The target is the Bacillibactin transport regulator from Eubacteriales, possibly a single domain of it.

Target sequence: MQITPAYLSSLFKKCRDQNISNFITDVRIDAACQLLKNTALSLKIISTQVGYSNQYYFSACFKKKTGMTPSAYREQLS

Starting nanobody, numbered sequentially along the chain: QVQLQESGGGLVQPGGSLRLSCAASGSTFSISRMGWYRQAPGKQREQVATILSGGSTLYADSVKGRFTISRDNAKNTVYLQMNSLKPEDTAVYYCNALSYRGYYDDEDSWGQGTQVTVSS

Predicted structure:
């Protein structure tokens, strides 16, 4: 396949949207922080409410974005 | 890429206060969190305080109630107000930013560090 100027322009536009998934993740993690702070909901319920189907994956993403587990975050607020 | 420049470190007596600053430049629109880590000689680097893009903050247990992280979005600058300093707070303090570099990729950027020494 030869790369045309039009194809390159299309790839450039898609690259400008490259952070959409990371942006959604940031929004979900910030929402999780608010629920951990303001409610006694279980981690399972919080993960589902902020858009994760798997609590383990939620906890891993939370730790990656915040530097600590959801449980540790809630504990430090007490 | 994001570049970080820390300032505000120094020597202070126990019970004293310092304010650290970290100015971010470069591709700052992609920053998802900023924060402070510290490393004392012979110890592992540890998280001190973090502020998320939405404004949520978190702190290490050892500094809660004494340190406050804040951000000035217009200046792309975060601050660490350190009150009631103890000798145990002596360390090199590093600014850190987590930024996204694509759909799934993240990148950590680190400052050069600023020395904080709490000694009589």

Every structure and outcome below comes from computer prediction, with nothing measured in a lab.

## Variant 1: T57S, L58Y, Y100I

The first variant changes the nanobody's Thr57 and Leu58 in CDR2 and Tyr100 in CDR3. The starting design, our initial baseline, has no reliable docking position, so these residues have no known partners. Together the substitutions are predicted to destabilize the complex. The variant's placement is also uncertain, leaving no contacts to explain the loss, and it is dropped.

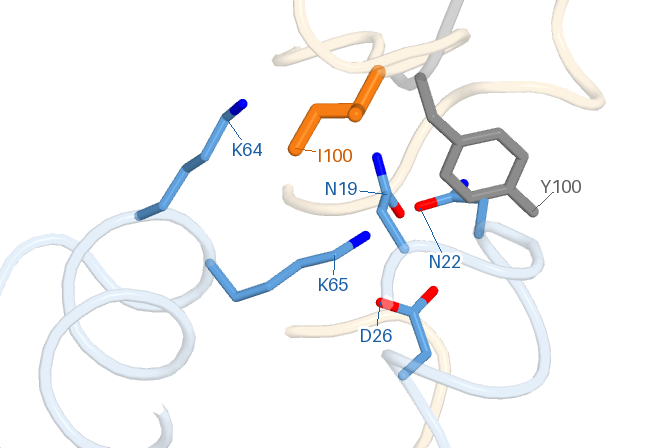
Y100I near target Asn22, Asp26 and Lys65, with the old side chain gray, the new one orange and target residues blue. Each close-up shows one of several predicted models, with close polar atoms joined by dashes; only those that persist from model to model count as bonds in the text.

## Variant 2: L98F

Leu98 in CDR3, likewise without an assigned partner, becomes a larger, aromatic phenylalanine. The prediction is that this destabilizes the complex. The nanobody still cannot be placed with confidence, so the cause is unclear and the baseline stands.

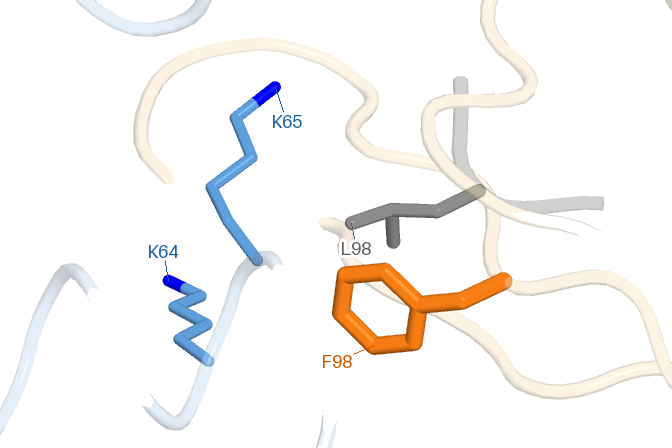
L98F beside target Lys64 and Lys65.

## Variant 3: R101V

R101V trades a long, positively charged CDR3 side chain, whose contacts are unknown, for a short hydrophobic one. Predicted stability is essentially unchanged. Docking remains unresolved, which tells us little about the position, and Arg101 stays.

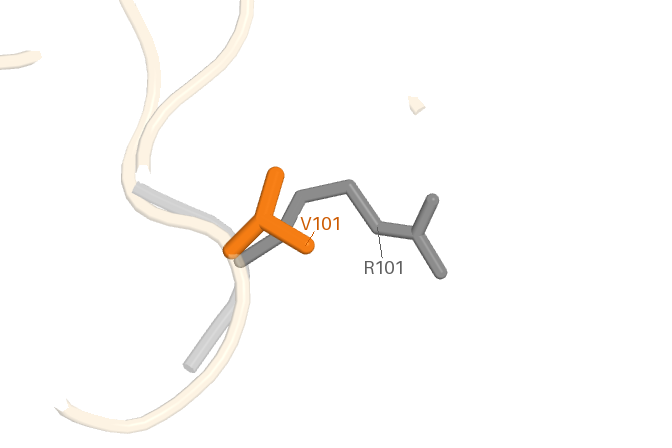
R101V, with the old binder laid onto the new pose and no target residue close enough to draw.

## Variant 4: T50F

Thr50 is a small polar residue in CDR2, again with no established contacts. Replacing it with phenylalanine is predicted to stabilize the complex.

A well-defined binding mode now appears, with Phe50 resting against the target's Thr66 and Tyr73. The ring probably covers nonpolar surface that threonine is too short to reach, giving the nanobody an anchor. This variant becomes the baseline.

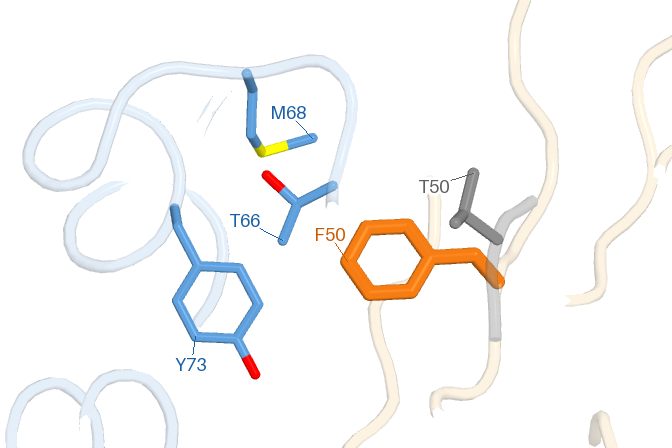
T50F with target Thr66, Met68 and Tyr73.

## Variant 5: L52P, Y103W, D106I

In CDR2, Leu52 lies against target Asp30. In CDR3, Tyr103 grazes target Asn19 and Ile20, while Asp106 contacts target Lys64 and forms a salt bridge with Lys65. Changing all three is predicted to destabilize the complex strongly.

The defined binding mode is lost. Proline restricts the backbone and removes its amide hydrogen, so it may distort CDR2, but its effect cannot be separated from the CDR3 changes. None is kept.

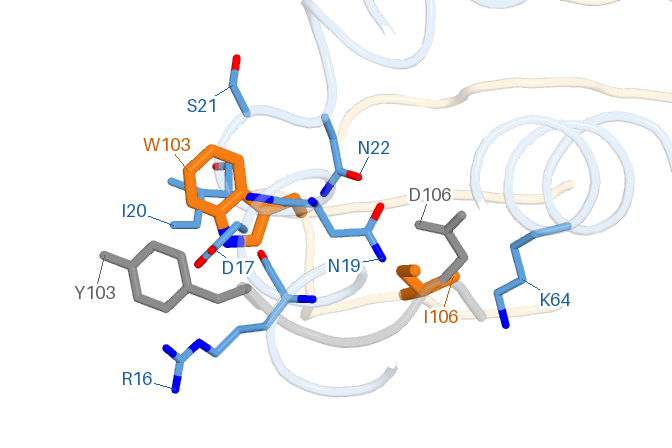
Y103W and D106I laid onto the earlier pose, near target Asn19, Ile20 and Lys64.

## Variant 6: F50T, S56A, L58F

These three CDR2 positions all face the target. Phe50 touches its Thr66 and Tyr73, Ser56 hydrogen-bonds to its Asp30 and Gln34 while touching Cys33, and Leu58 nestles among its Met68, Tyr73, Gln76 and Leu77. The combination is predicted to destabilize the complex.

Docking becomes uncertain again. Undoing T50F could be enough to account for this, so the roles of the missing serine hydroxyl and the bulkier residue 58 remain open. The baseline is retained.

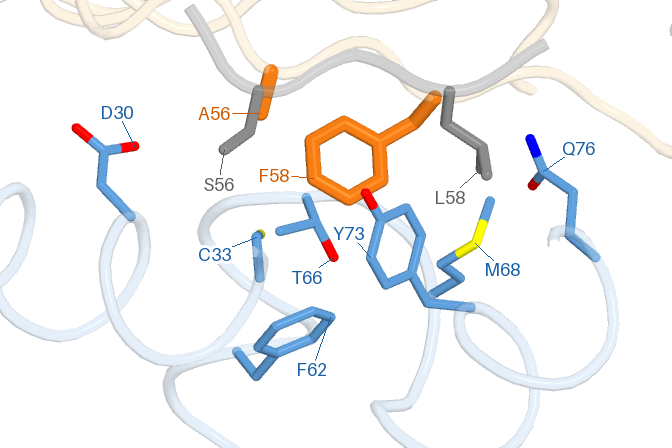
L58F and S56A among target Asp30, Cys33, Met68, Tyr73 and Gln76.

## Variant 7: F50D

Here aspartate alone replaces the Phe50 ring that meets target Thr66 and Tyr73. A large destabilization of the complex is predicted, and no dependable arrangement remains. Aspartate likely both removes the aromatic contact and brings a charge to a spot where it is costly to shed water. Phe50 stays, having outperformed both of the small polar residues tried here.

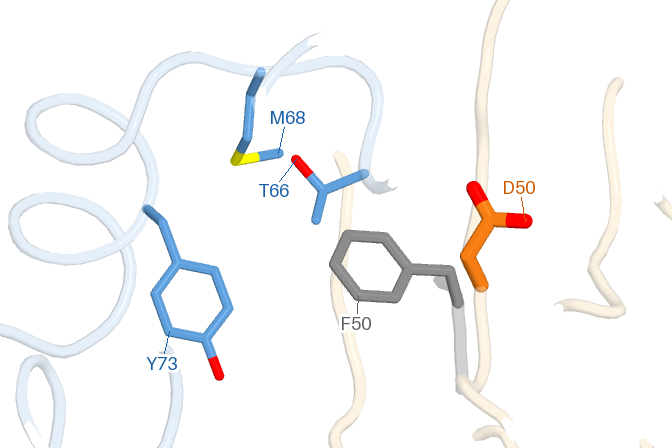
F50D facing target Thr66, Met68 and Tyr73.

## Variant 8: L58S

This variant shortens only Leu58, the CDR2 residue surrounded by target Met68, Tyr73, Gln76 and Leu77. It is predicted to destabilize the complex.

The nanobody still docks. Ser58 keeps contact with Tyr73 and hydrogen-bonds to Gln76, but no longer reaches Met68 or Leu77. The new hydrogen bond apparently cannot repay the lost hydrophobic burial, so leucine remains.

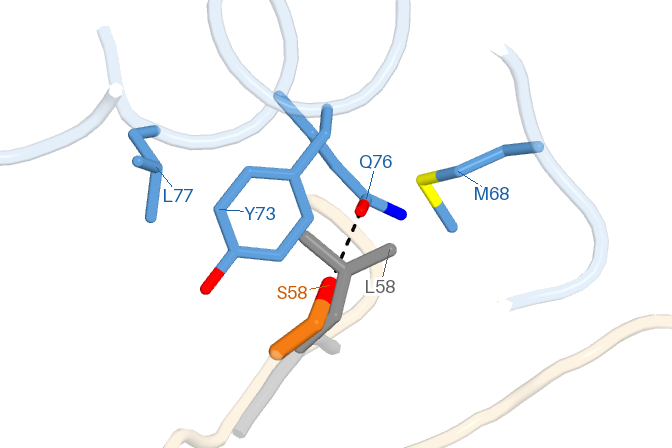
L58S with target Met68, Tyr73, Gln76 and Leu77.

## Variant 9: S32E, R33S, Y59T

In CDR1, Ser32 sits at the edge of contact with target Asp26 and Lys65, and Arg33 hydrogen-bonds to the Lys65 backbone. Tyr59 in CDR2 brushes target Gln76. The three substitutions are predicted to destabilize the complex severely.

No reliable docking survives, and the variant is discarded. Glu32 may be repelled by Asp26, and Ser33 is probably too short to reach the backbone as arginine does, though neither effect is tested alone.

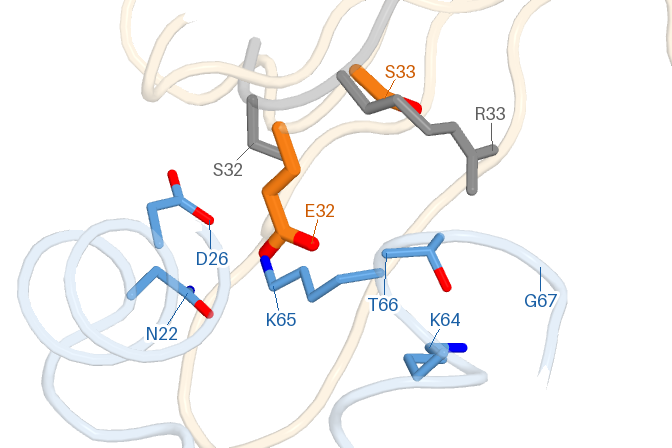
R33S and S32E laid onto the earlier pose, near target Asp26, Lys65 and Thr66.

## Variant 10: S53R, L58S, Y100L

The nanobody's Ser53 lightly touches target Asp26 and Asp30, Leu58 occupies the patch around target Met68 and Leu77, and Tyr100 leans on target Asn22. With all three replaced, the complex is predicted to be strongly destabilized.

The nanobody's position is no longer clear. L58S alone does less harm, which suggests that S53R, Y100L or both add to the damage. Placing an arginine near acidic residues does not rescue this combination, and the baseline holds.

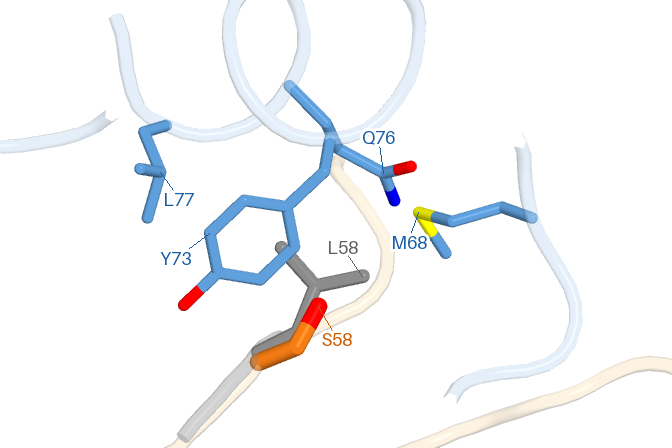
L58S laid onto the earlier pose, beside target Met68, Tyr73, Gln76 and Leu77.

## Variant 11: L98F, Y103Q, Y104E

All three substitutions fall in CDR3, where Leu98 contacts target Lys65, Tyr103 skims target Asn19 and Ile20, and Tyr104 lies against target Arg16. The set is predicted to stabilize the complex and becomes the baseline.

Phe98 now meets target Lys64, while Gln103 and Glu104 have no persistent partners. Elsewhere, the nanobody's Phe29 reaches target Asn19, Tyr100 reaches target Lys64, and its own framework Lys64 hydrogen-bonds to the backbone of target Ser78. Leu52 loses contact with target Asp30.

The gain may reflect a resettling of the loops, and no single substitution can claim it. L98F is unfavorable in the starting design, so its effect may depend on the residues around it.

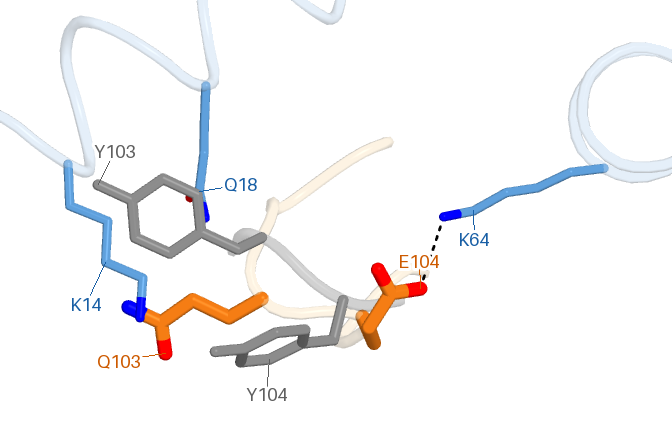
Y103Q and Y104E with target Lys14, Gln18 and Lys64, the old binder laid onto the new pose.

## Variant 12: S53G, S56V, F98N

Ser53 of CDR2 only just reaches target Asp26 and Asp30. Nearby Ser56 hydrogen-bonds to target Asp30 and Gln34 and touches Cys33, while Phe98 of CDR3 lies along target Lys64. The prediction for this trio is a sharp destabilization of the complex.

The variant cannot be docked convincingly and is set aside. Valine has no hydroxyl for hydrogen bonding, asparagine offers less nonpolar surface than phenylalanine, and glycine may loosen CDR2. Any of these could contribute.

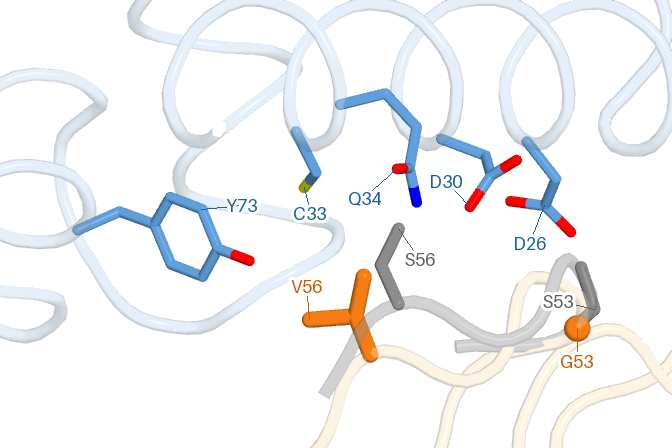
S56V and S53G near target Asp26, Asp30, Cys33 and Gln34.

## Variant 13: S56V, T57A, Q103Y

This variant alters Ser56, the partner of target Asp30, Cys33 and Gln34, and Thr57, whose backbone hydrogen-bonds to target Tyr73. It also returns Gln103, which has no lasting contact, to tyrosine. The complex is predicted to be greatly destabilized.

Again the binding mode dissolves. Alanine can still make a backbone hydrogen bond, and Tyr103 is present in an earlier docked design, so suspicion falls on S56V, shared with the previous variant. That remains an inference, and all three are dropped.

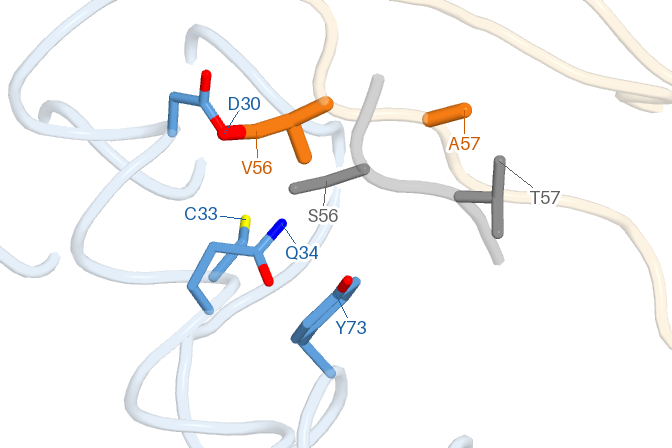
S56V and T57A with target Asp30, Cys33, Gln34 and Tyr73.

## Variant 14: L52H, L58F, G102H

Three rings are introduced. They replace Leu52, which contacts target Thr66, Leu58, which sits among target Met68, Tyr73, Gln76 and Leu77, and Gly102 in CDR3, which grazes target Gln18. The result is a large predicted destabilization of the complex.

With no trustworthy structure, the cause is speculative. The rings may crowd surfaces that leucine already fits, or CDR3 may need glycine's backbone freedom. The baseline is unchanged.

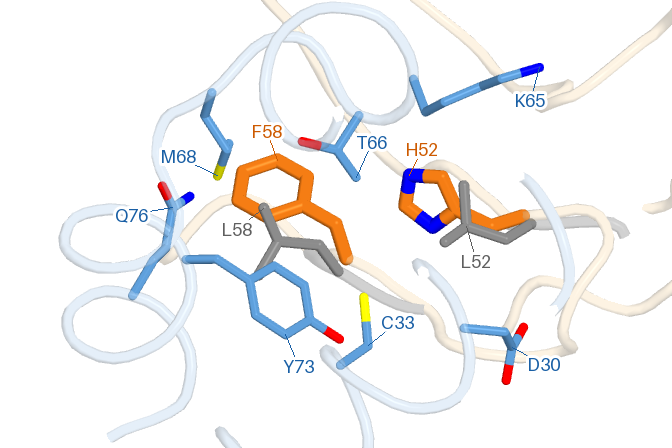
L58F and L52H laid onto the earlier pose, near target Asp30, Thr66, Met68 and Tyr73.

## Variant 15: Q103W, E104Q, D106E

In CDR3, Gln103 and Glu104 make no sustained contact, while Asp106 lies against target Lys64 and forms a salt bridge with it. These substitutions are predicted to stabilize the complex strongly, and all are carried forward.

Trp103 now rests on target Asn19, Gln104 stays free, and Glu106 preserves the salt bridge. The nanobody's Ser32 gains hydrogen bonds to target Asp26 and Lys65, and Leu52 regains target Asp30. Meanwhile Phe29 leaves target Asn19 and Tyr100 leaves target Lys64.

The broad tryptophan ring and a better seated CDR1 are plausible reasons, although the three substitutions share the credit.

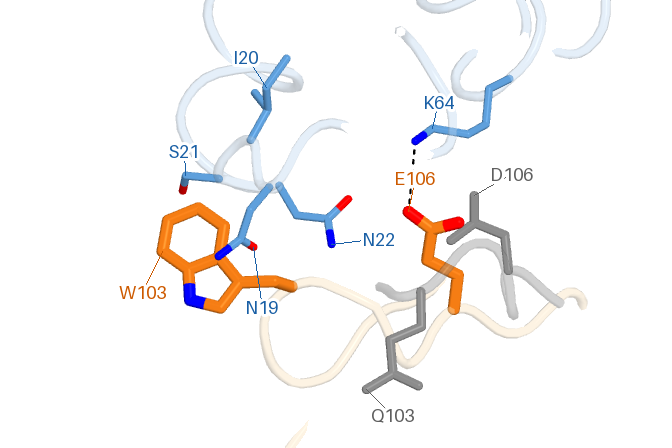
Q103W and D106E near target Asn19, Asn22 and Lys64, the old binder laid onto the new pose.

## Variant 16: S32R

Ser32 in CDR1, now hydrogen-bonded to target Asp26 and Lys65, becomes arginine. This single change is predicted to destabilize the complex markedly, and the docking is lost. Arginine could in principle pair with Asp26, but it is probably too long for the space and would bring positive charge close to Lys65. Serine stays.

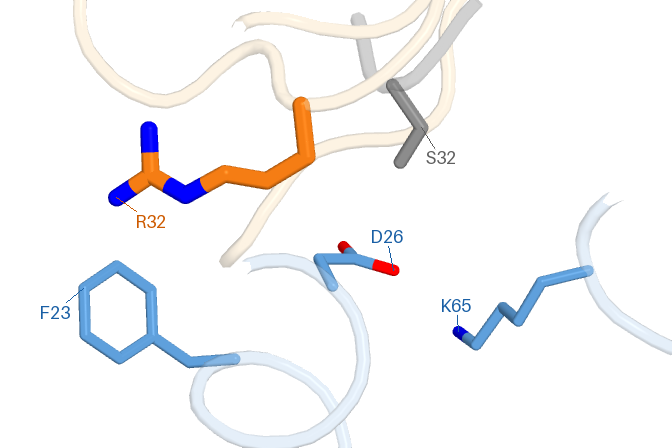
S32R with target Phe23, Asp26 and Lys65.

## Variant 17: E106I

E106I removes the charge from the CDR3 residue that touches target Lys64 and forms a salt bridge with it. The complex is predicted to be about as stable as before.

Ile106 lies against target Lys64 and Lys65. The nanobody's Arg33 moves its hydrogen bond from the backbone of target Lys65 to that of Thr66, and Phe98 shifts from target Lys64 to Thr66 and Gly67. Contact with the lysines' nonpolar stems may offset the lost salt bridge. With no clear gain, Glu106 remains.

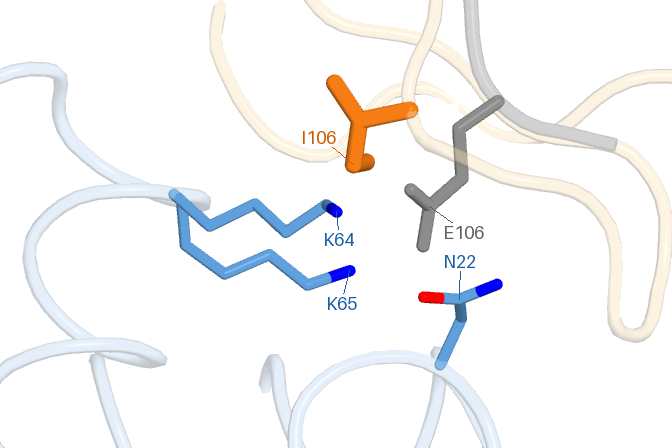
E106I beside target Asn22, Lys64 and Lys65.

## Variant 18: S32V, Y59W, E106L

Before these changes, Ser32 hydrogen-bonds to target Asp26 and Lys65, the Tyr59 backbone hydrogen-bonds to target Gln76, and Glu106 pairs with target Lys64. A major destabilization of the complex is predicted.

The variant has no dependable placement and is not kept. Position 106 tolerates the similar isoleucine, so the loss of the Ser32 hydroxyl is a likelier cause, though the bulk of Trp59 may also matter.

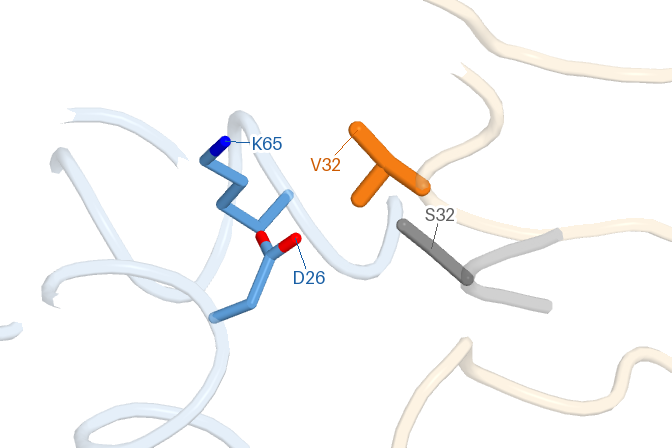
S32V next to target Asp26 and Lys65.

## Variant 19: T28I

Thr28 in CDR1 has no regular contact with the target. Its replacement by isoleucine is predicted to stabilize the complex, and it joins the baseline.

Ile28 makes no stable contact either. However, the nanobody's Phe29 returns to target Asn19 as Trp103 leaves it, Ser56 gains a backbone hydrogen bond to target Asp30, and Tyr100 hydrogen-bonds to the backbone of target Phe23. The effect appears indirect, perhaps through the shape of CDR1, and the contacts do not settle how it arises.

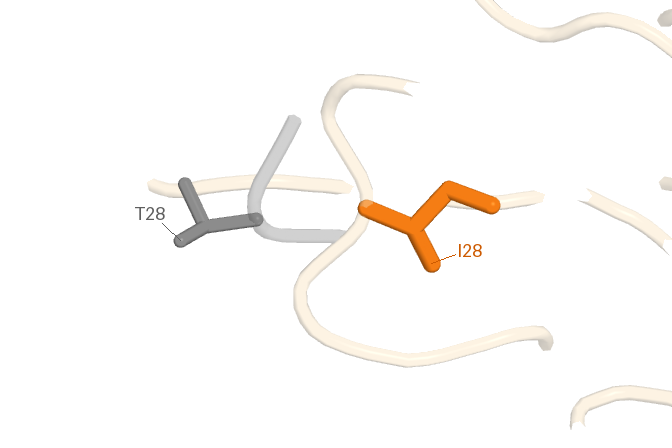
T28I, with the old binder laid onto the new pose and no target residue within drawing range.

## The resulting design

Variant 19 is the best design overall, carrying T28I, T50F, L98F, Y103W, Y104Q and D106E relative to the start. Its complex is predicted to be far more stable, with a confidently modelled interface.

Final sequence: QVQLQESGGGLVQPGGSLRLSCAASGSIFSISRMGWYRQAPGKQREQVAFILSGGSTLYADSVKGRFTISRDNAKNTVYLQMNSLKPEDTAVYYCNAFSYRGWQDEEDSWGQGTQVTVSS

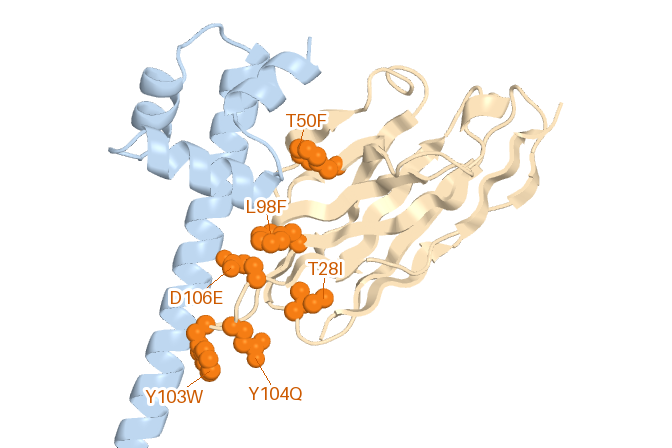
The whole final complex, with the target pale blue, the binder pale orange and side chains that differ from the start as orange spheres.

## What this target wants from a binder

The predictions favor a hydrophobic anchor in CDR2, with aromatic Phe50 against target Thr66 and Tyr73, and Leu58 against target Met68, Tyr73, Gln76 and Leu77. Leu52 adds contact with Thr66, and the backbone at binder positions 57 and 59 hydrogen-bonds to Tyr73 and Gln76.

Beside this anchor they favor small hydroxyl side chains, with Ser32 between target Asp26 and Lys65 and Ser56 at target Asp30 and Gln34. The long Arg33 reaches the target backbone at Lys65.

Aromatic residues cover much of the rest: Phe29 on target Asn19, Phe98 on target Lys64 and Lys65, Tyr100 on target Asn22, and Trp103 on target Cys15 and Gln18. Their individual worth is less certain. Position 106 accepts either glutamate or isoleucine beside target Lys64.

The clearest things to avoid are small polar or acidic residues at position 50, serine at 58 and arginine at 32. Other replacements of Ser32, Leu52 and Ser56 also fare badly in the predictions, although only in combinations.